Designing a minibinder for a Leptospira helix-turn-helix protein

The starting design is a helical minibinder of 82 residues, modelled against a DNA-binding helix-turn-helix protein from Leptospira interrogans, or possibly one domain of it.

Target sequence: MNDTPRVFRVQKDRNFTIVKNNFIDDARLSMKATAILLLALRYPDHWRMSVKTMSKFKSDKESSIASGFKELITFGYAEFRKGKDPVTGRFNSGWYFFEESQKPEVQYEAKPTKYMKIVNQRNFFLKKS

Starting design: SLLNRLDDLFSDEELKDLDVLLKYPDFIFEVDEAEEDPSLSPAERRRRIRRSLTEFYRAAVAKGNRNAARAAERAFRLLEAQ

In silico complex, binder last:
């Protein structure tokens, strides 16, 4: 079983994105919220991403993307910051995205599932290695 | 600028409700876009801003967020004074 590859990778020399596994492994996030954060990290840091701009890149409806933003805010991966450029005074409010959670202690209210128990046990053993 | 004056009417307290917060960028970015678009007449610019503000106001009312709704009412008065 362990000898049969299920994922076929390509050699990468350009056109890739490097991200930490932390948000990918965060069981508090849905698949949708995880993909939204990945998309935000794929583009340049200074781009002003929003629900509307992301809906233009994907087939998802704005309401679906907004739901994903709500998850990212709740679990510390996004926030809207009001602001002005300190030199020019120009409008500079926008969405900020964090590759690592700023709220690692926040829990979702669902009961732990069997999968969650298995993942937590595996992470414990990996930390010891 | 009108953009900064409108943005200043909405505090973090008025935007703390997530459903309201998720609608605020639709409004405030539309103001930014309308002010930057040289093809818009002054009347067209005002109508786009007012329409976007109306959508935000309706969301605040639907959620029962009185503080956000009152901030939107102040923003309508600011627009009328322009």
């Amino acid at each position: 079983m362990n000898d049969t590859p299920r994922v076929f990778r390509v050699q990468k020399d350009r056109n890739f994105t490097i991200v930490k596994n932390n948000f990918i492994d965060d069981a508090r996030l849905s698949m949708k919220a995880t993909a939204i954060l990945l998309l935000a990290l794929r583009y340049p840091d200074h781009w002003r991403m929003s629900v509307k701009t992301m809906s233009k890149f994907k087939s998802d409806k704005e309401s679906s993307i907004a739901s994903g933003f709500k998850e990212l805010i709740t679990f510390g991966y996004a926030e809207f910051r009001k602001g002005k450029d300190p030199v020019t005074g120009r409008f500079n409010s926008g969405w900020y995205f964090f590759e690592e959670s700023q709220k690692p202690e926040v829990q979702y209210e669902a009961k732990p599932t069997k999968y969650m128990k298995i993942v937590n046990q595996r992470n414990f053993f990996l930390k010891k290695s | 600028s009108l953009l900064n004056r409108l943005d200043d009417l909405f505090s973090d307290e008025e935007l703390k409700d997530l459903d309201v917060l998720l609608k605020y960028p639709d409004f405030i970015f539309e103001v930014d876009e309308a002010e930057e678009d040289p093809s818009l007449s002054p009347a067209e610019r005002r109508r786009r801003i007012r329409r976007s503000l109306t959508e935000f106001y309706r969301a605040a009312v639907a959620k029962g967020n009185r503080n956000a709704a009152r901030a939107a009412e102040r923003a309508f008065r600011l627009l009328e004074a322009q």

The binder's first helix lies along the target's stretch from Lys82 to Ser93. Its third helix crosses the target's aromatic Phe80, Phe91 and Trp95, with acidic side chains reaching the target's Lys70, Arg48 and Arg90. All structures and binding outcomes here are computed, and none has been measured. Changes are always to the binder, and each variant is compared with the baseline, the best design up to that point.

What happens when L3F, D7Y, L21M and F29N are made together? Leu3 touches the target's Phe91, while Asp7 forms a salt bridge with its Lys82 and a hydrogen bond with its Ser93. Leu21 rests against the target's Phe80, and Phe29 covers its Arg48, Ser50, Phe80, Phe91 and Gly94. The variant is a much poorer predicted binder. Tyr7 reaches the target's Gly83 but gives up Asp7's polar bonds, and Asn29 keeps only a hydrogen bond to the target's Arg48. The first helix also loses hold of the target's Lys84. Any of these losses could contribute.

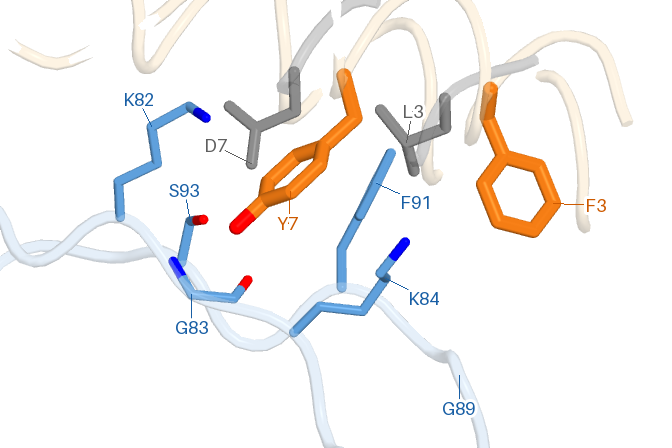
D7Y and L3F near the target's Lys82, Gly83 and Phe91, with old side chains gray, new ones orange and target residues blue. Here and below, any dashes link polar atoms that lie close in one sampled model; the text follows the consensus of the predictions, so the two can differ.

How does F10Q fare? Phe10, in the loop after the first helix, makes a backbone hydrogen bond to the target's Lys82. Predicted affinity falls sharply. Gln10 still touches that lysine, but the pose shifts, and both Phe10's hydrogen bond and Asp7's backbone bond to it disappear. Glutamine has the same backbone atoms, so the ring probably matters indirectly, by holding the loop in shape.

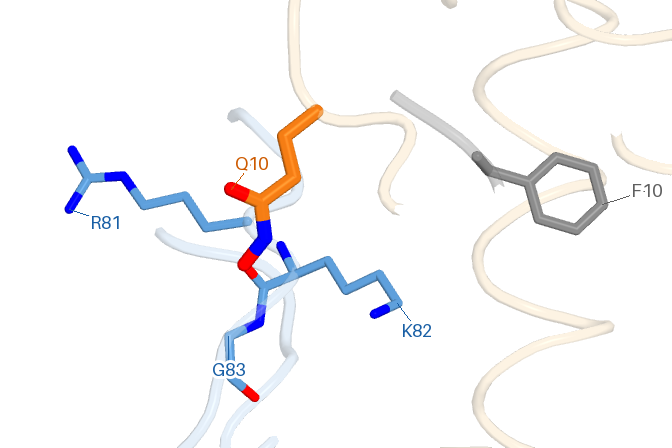
F10Q beside the target's Arg81, Lys82 and Gly83, with the old binder laid onto the new pose.

What does D7E do on its own? It lengthens the acidic side chain that meets the target's Lys82, Phe91 and Ser93. Predicted affinity is essentially unchanged, and the baseline stays. Glu7 keeps the hydrogen bond to Ser93 and touches the other two, though without the salt bridge or backbone bond to Lys82. That salt bridge appears dispensable here.

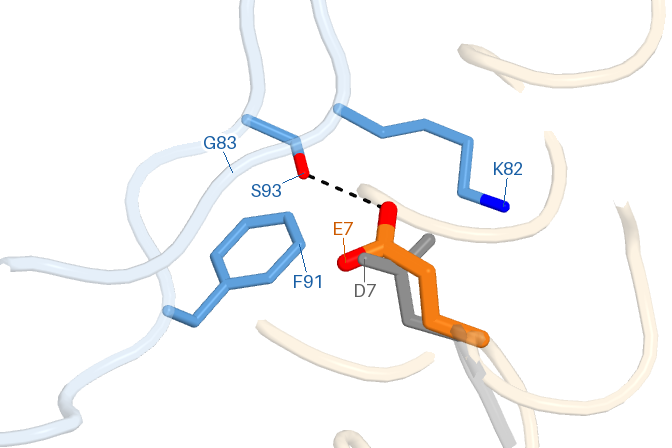
D7E among the target's Lys82, Gly83, Phe91 and Ser93.

What follows from D19A? Asp19, on the third helix, forms a salt bridge with the target's Lys70. The modelled interaction gets weaker. Ala19 makes no lasting contact with the target, and farther along the helix Phe29 loses the target's Phe80. The charge pair probably helps anchor this end of the helix.

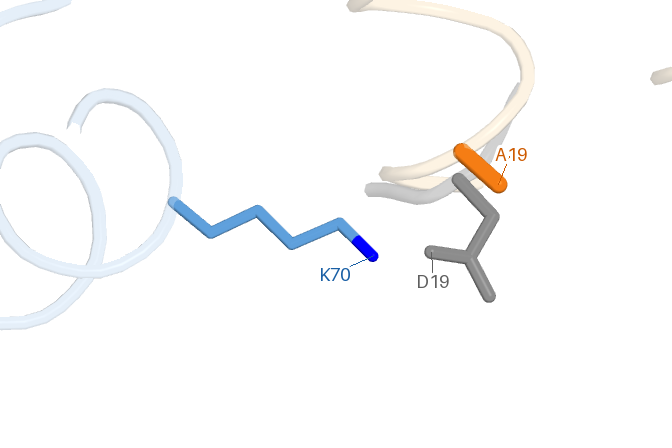
D19A opposite the target's Lys70.

How do D12K and P25Y work as a pair? Asp12 only grazes the target's Lys82, whereas Pro25 sits against its Phe80 and Trp95. The variant comes out behind in the prediction. Lys12 stays clear of the target. Tyr25 adds contact with the target's Ser50 and Gly94, but Phe29 loses the target's Phe80 and Phe91. The large ring may crowd its neighbour, although the charge reversal at position 12 could also contribute.

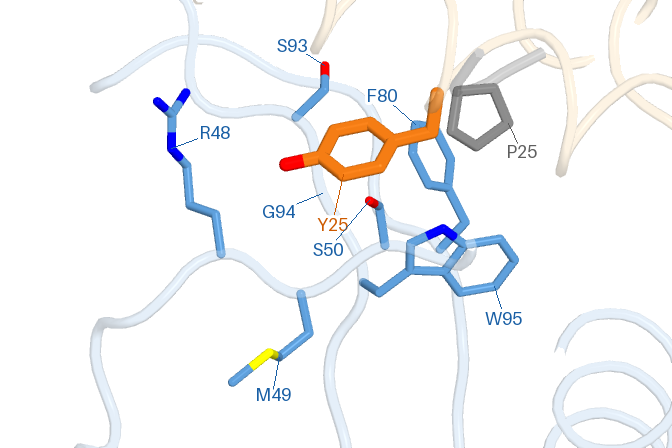
P25Y by the target's Ser50, Phe80, Gly94 and Trp95.

What about L21H, L22F, I28L and F29V, all on the third helix? On the target, Leu21 meets Phe80, Leu22 meets Lys70 and Trp95, Ile28 meets Phe91, and Phe29 spans the surface from Arg48 to Phe91. Predicted affinity decreases greatly. His21, Phe22 and Leu28 each reach more of the target, with Phe22 extending to its Val51, Ala66, Phe69 and Ile73, but Val29 touches only its Arg48. Uncovering the aromatic patch may outweigh those gains, though no change is isolated.

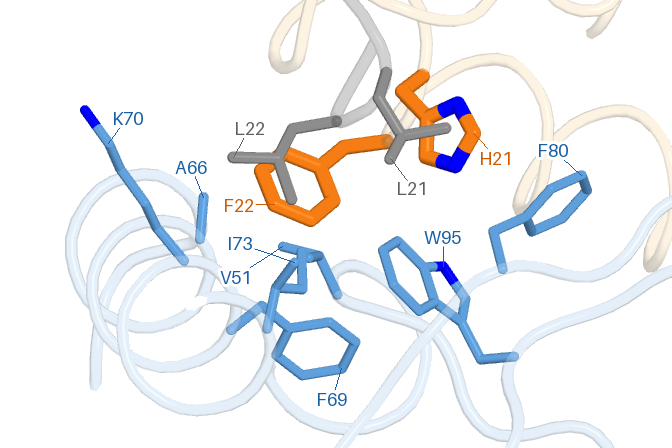
L22F and L21H against the target's Val51, Ala66, Phe69, Ile73, Phe80 and Trp95.

What is the effect of F29L alone? It replaces the ring that covers the target's Arg48, Ser50, Phe80, Phe91 and Gly94. The variant is a better predicted binder, and F29L enters the baseline. Leu29 keeps just the target's Phe80 and Phe91. Meanwhile Ile28 gains the target's Phe80, Leu22 trades its Trp95 for its Ile73, and Glu30 pairs with its Lys52. In this setting, leucine may let the helix settle more comfortably while preserving hydrophobic contact.

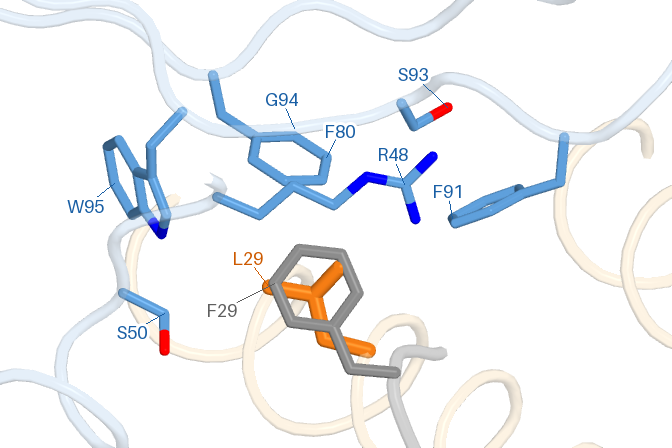
F29L near the target's Arg48, Ser50, Phe80 and Phe91.

Where does Y24Q lead? Tyr24 lies against the target's Phe80. The modelled interaction gets far weaker, and the binder can no longer be placed reliably, so no new contacts can be described. A flexible, polar glutamine is probably a poor substitute for a broad ring next to phenylalanine.

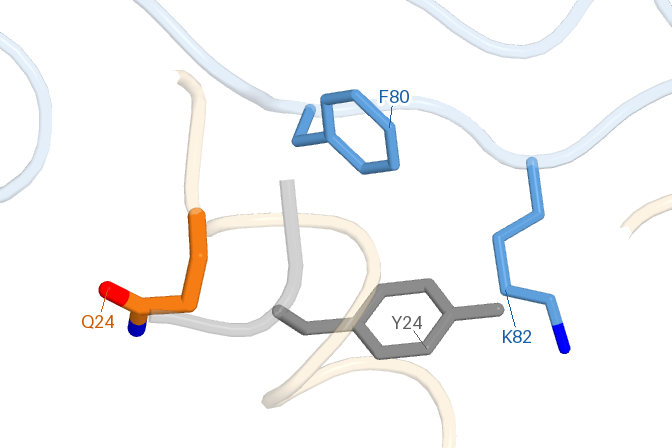
Y24Q near the target's Phe80 and Lys82, with the variant laid onto the earlier design's pose.

What do F10Y and P25L do together? Phe10 bonds through its backbone to the target's Lys82, and Pro25 contacts its Phe80 and Trp95. This variant comes out far behind in the prediction. Both new residues retain those contacts, while Ile28 loses the target's Phe80 and Glu33 loses a salt bridge to its Lys52. Extra bulk at either position may disturb the fit, but the contacts do not explain so large a drop.

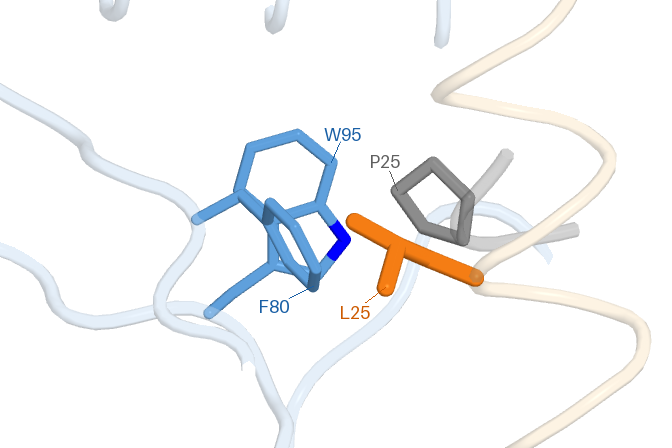
P25L beside the target's Phe80 and Trp95.

How does the binder respond to D8Y, F10W, S11Q and D12Q? Asp8 forms a salt bridge with the target's Lys84, Phe10 has its backbone bond to the target's Lys82, and Ser11 and Asp12 brush that same lysine. Predicted affinity falls steeply, and the position of the binder becomes uncertain. Removing negative charge near these lysines and enlarging residue 10 are both plausible causes.

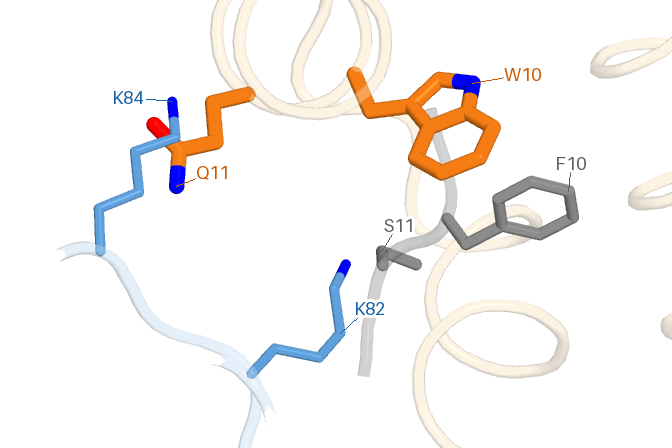
F10W and S11Q near the target's Lys82 and Lys84, with the variant laid onto the earlier design's pose.

What does Y24H bring? It puts a different ring where Tyr24 meets the target's Phe80. The result is a far poorer predicted binder, with no dependable binding arrangement. Histidine is aromatic, but smaller and more polar than tyrosine. Taken with Y24Q, this suggests that the position needs a large, mostly nonpolar face.

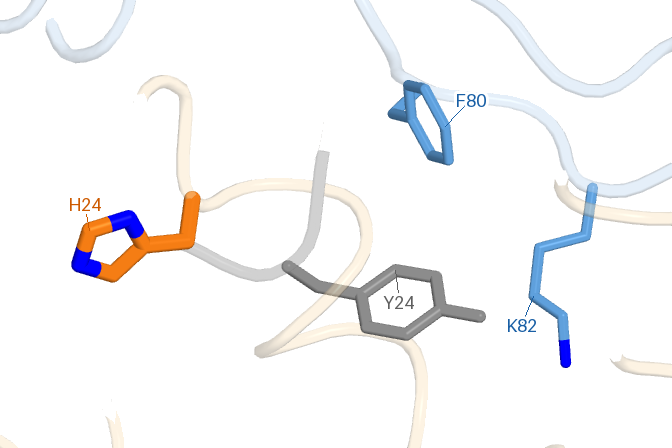
Y24H near the target's Phe80 and Lys82, with the variant laid onto the earlier design's pose.

What happens when D7E is paired with I28P? Asp7 meets the target's Lys82, Phe91 and Ser93, and Ile28 touches its Phe80 and Phe91. Predicted affinity decreases sharply, and the model offers no trustworthy placement. Since D7E was tolerated in the starting design, suspicion falls on Pro28. Proline cannot donate a backbone hydrogen bond and may distort the helix where it crosses the aromatic patch.

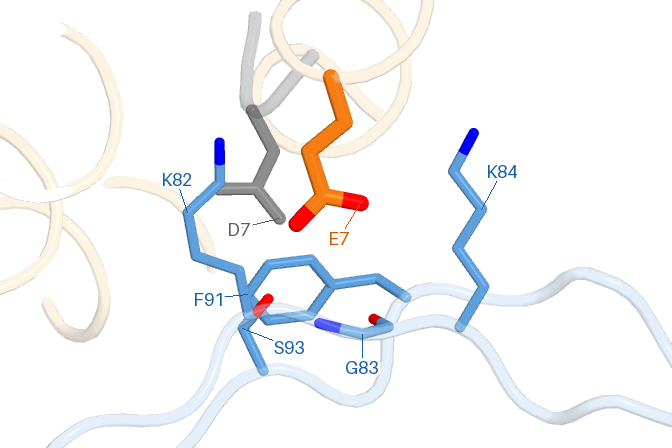
D7E near the target's Lys82, Phe91 and Ser93, with the variant laid onto the earlier design's pose.

How do D8Q, F10Y, D19Y and D32K combine? The aspartates pair with the target's Lys84, Lys70 and Arg48, respectively, and Phe10 bonds to its Lys82. The modelled interaction gets much weaker. Tyr10 keeps the backbone bond and Tyr19 finds the target's Phe80, but those salt bridges are gone, and Lys32 puts a positive charge beside the target's Arg48. Poorer charge matching is a likely cause, although F10Y may share in it.

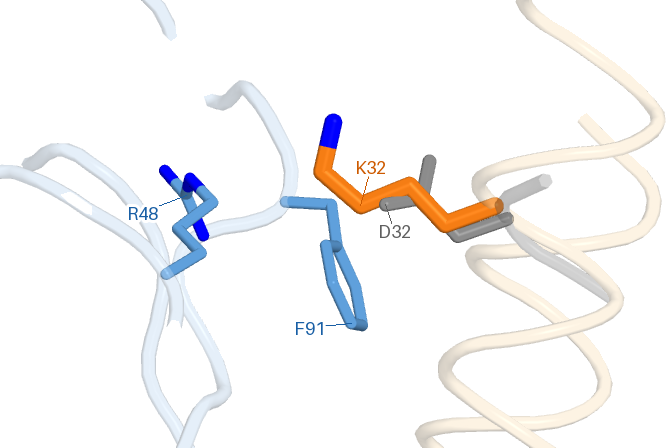
D32K next to the target's Arg48 and Phe91.

What comes of L3I with L18Q? Leu3 touches the target's Phe91, and Leu18 lies against its Lys70 and Ile73. Predicted affinity rises, and both changes join the baseline. Ile3 keeps the same partner, while Gln18 makes only glancing contact with the target's Lys70. Leu21 picks up the target's Ile73, Leu22 returns to its Trp95, and Asp32 pairs with its Arg90. A polar residue may suit this edge of the interface, but neither change can be credited alone.

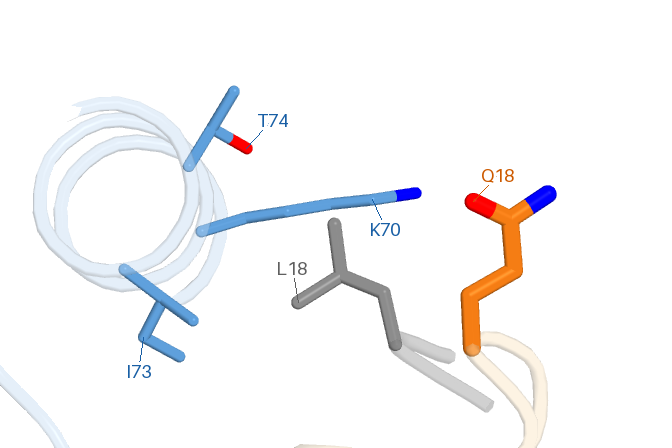
L18Q near the target's Lys70, Ile73 and Thr74.

What results from P25A, D26E, L29F and T54E? Pro25 contacts the target's Phe80 and Trp95, Asp26 skims its Val51, and Leu29 meets its Phe80 and Phe91. Thr54, on the fourth helix, has no lasting target contact. The variant comes out ahead in the prediction, and all four changes are carried forward. Ala25 keeps proline's partners, and Glu26 hydrogen-bonds to the backbone of the target's Val51, despite lying near its Glu62. Phe29 now covers the target's Ser50, Phe80, Gly94 and Trp95, Gln18 hydrogen-bonds to its Thr74, and Glu54 remains out of contact. Because leucine did better earlier, the value of Phe29 may depend on its neighbours, perhaps on a small, helix-friendly Ala25.

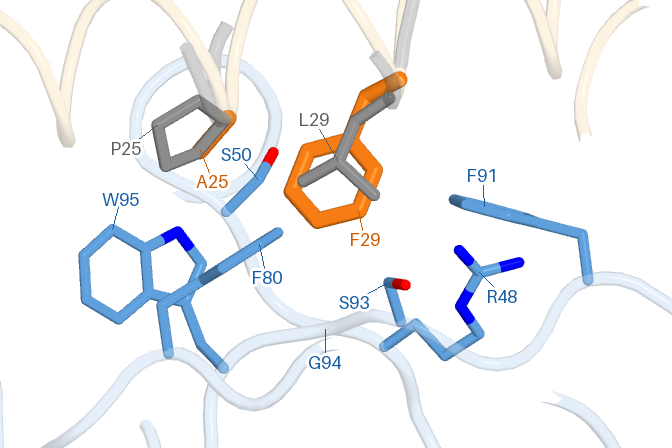
L29F and P25A against the target's Ser50, Phe80, Phe91, Gly94 and Trp95.

What do I3L, D12S, E26D and F29T do? Ile3 touches the target's Phe91, and Asp12 grazes its Lys82. Glu26 bonds to the target's Val51, and Phe29 covers its Ser50, Phe80, Gly94 and Trp95. Predicted affinity decreases, so the baseline stands. Leu3 and Ser12 behave much like their predecessors. Asp26, however, loses the hydrogen bond while staying near the target's Glu62, and Thr29 hardly reaches its Ser50. These shorter side chains probably account for the decline, in unknown proportions.

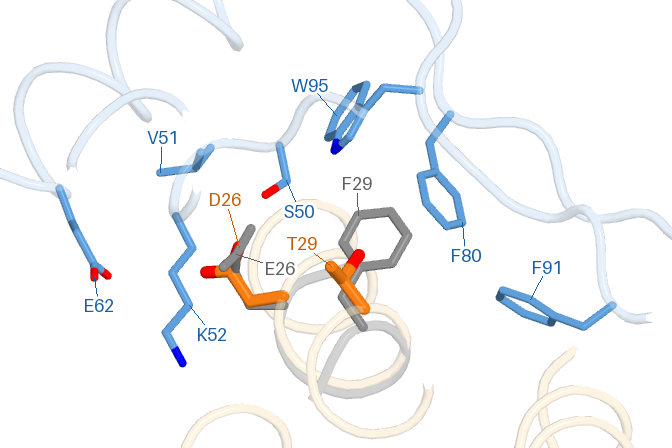
F29T and E26D near the target's Ser50, Val51, Glu62, Phe80 and Trp95.

The best design overall carries L3I, L18Q, P25A, D26E and T54E, with position 29 back at phenylalanine. It is a far better predicted binder than the starting design, and its interface is modelled with confidence.

Final design: SLINRLDDLFSDEELKDQDVLLKYAEFIFEVDEAEEDPSLSPAERRRRIRRSLEEFYRAAVAKGNRNAARAAERAFRLLEAQ

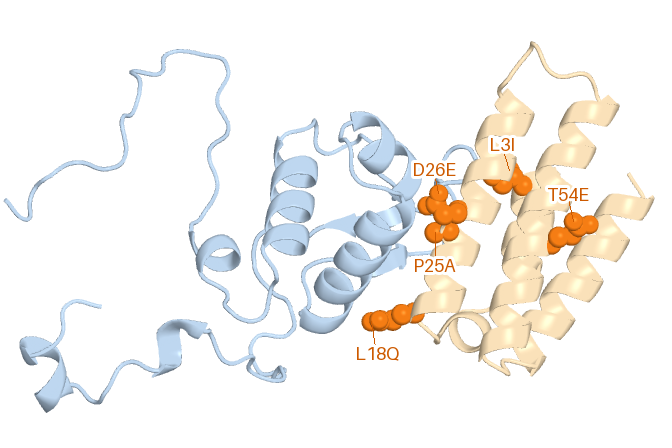
The whole final complex, with the target pale blue, the binder pale orange and side chains that differ from the start shown as orange spheres.

The predictions favor a hydrophobic face over the target's Phe80, Phe91 and Trp95, supplied by binder positions 3, 21, 22, 24, 25, 28 and 29. The clearest preferences are for Tyr24 against the target's Phe80 and for Phe10 in the binder's loop. Position 29 does best with leucine or phenylalanine, depending on its surroundings, and position 25 appears to suit a small residue.

Around that face, the predictions favor acidic side chains opposite the target's positive charges. Asp19 facing the target's Lys70 has the most direct support, while Asp8, Glu30, Glu33 and Asp32 pair with its Lys84, Lys52 and Arg48. Position 7 accepts aspartate or glutamate. Gln18 and Glu26 add hydrogen bonds to the target's Thr74 and Val51, though each arrived with other changes.

The changes to avoid on these predictions are glutamine or histidine at 24, glutamine at 10 and alanine at 19. Evidence from combined changes also argues against larger rings at 10, bulk at 25, proline at 28, small or polar residues at 29, and a positive charge at 32.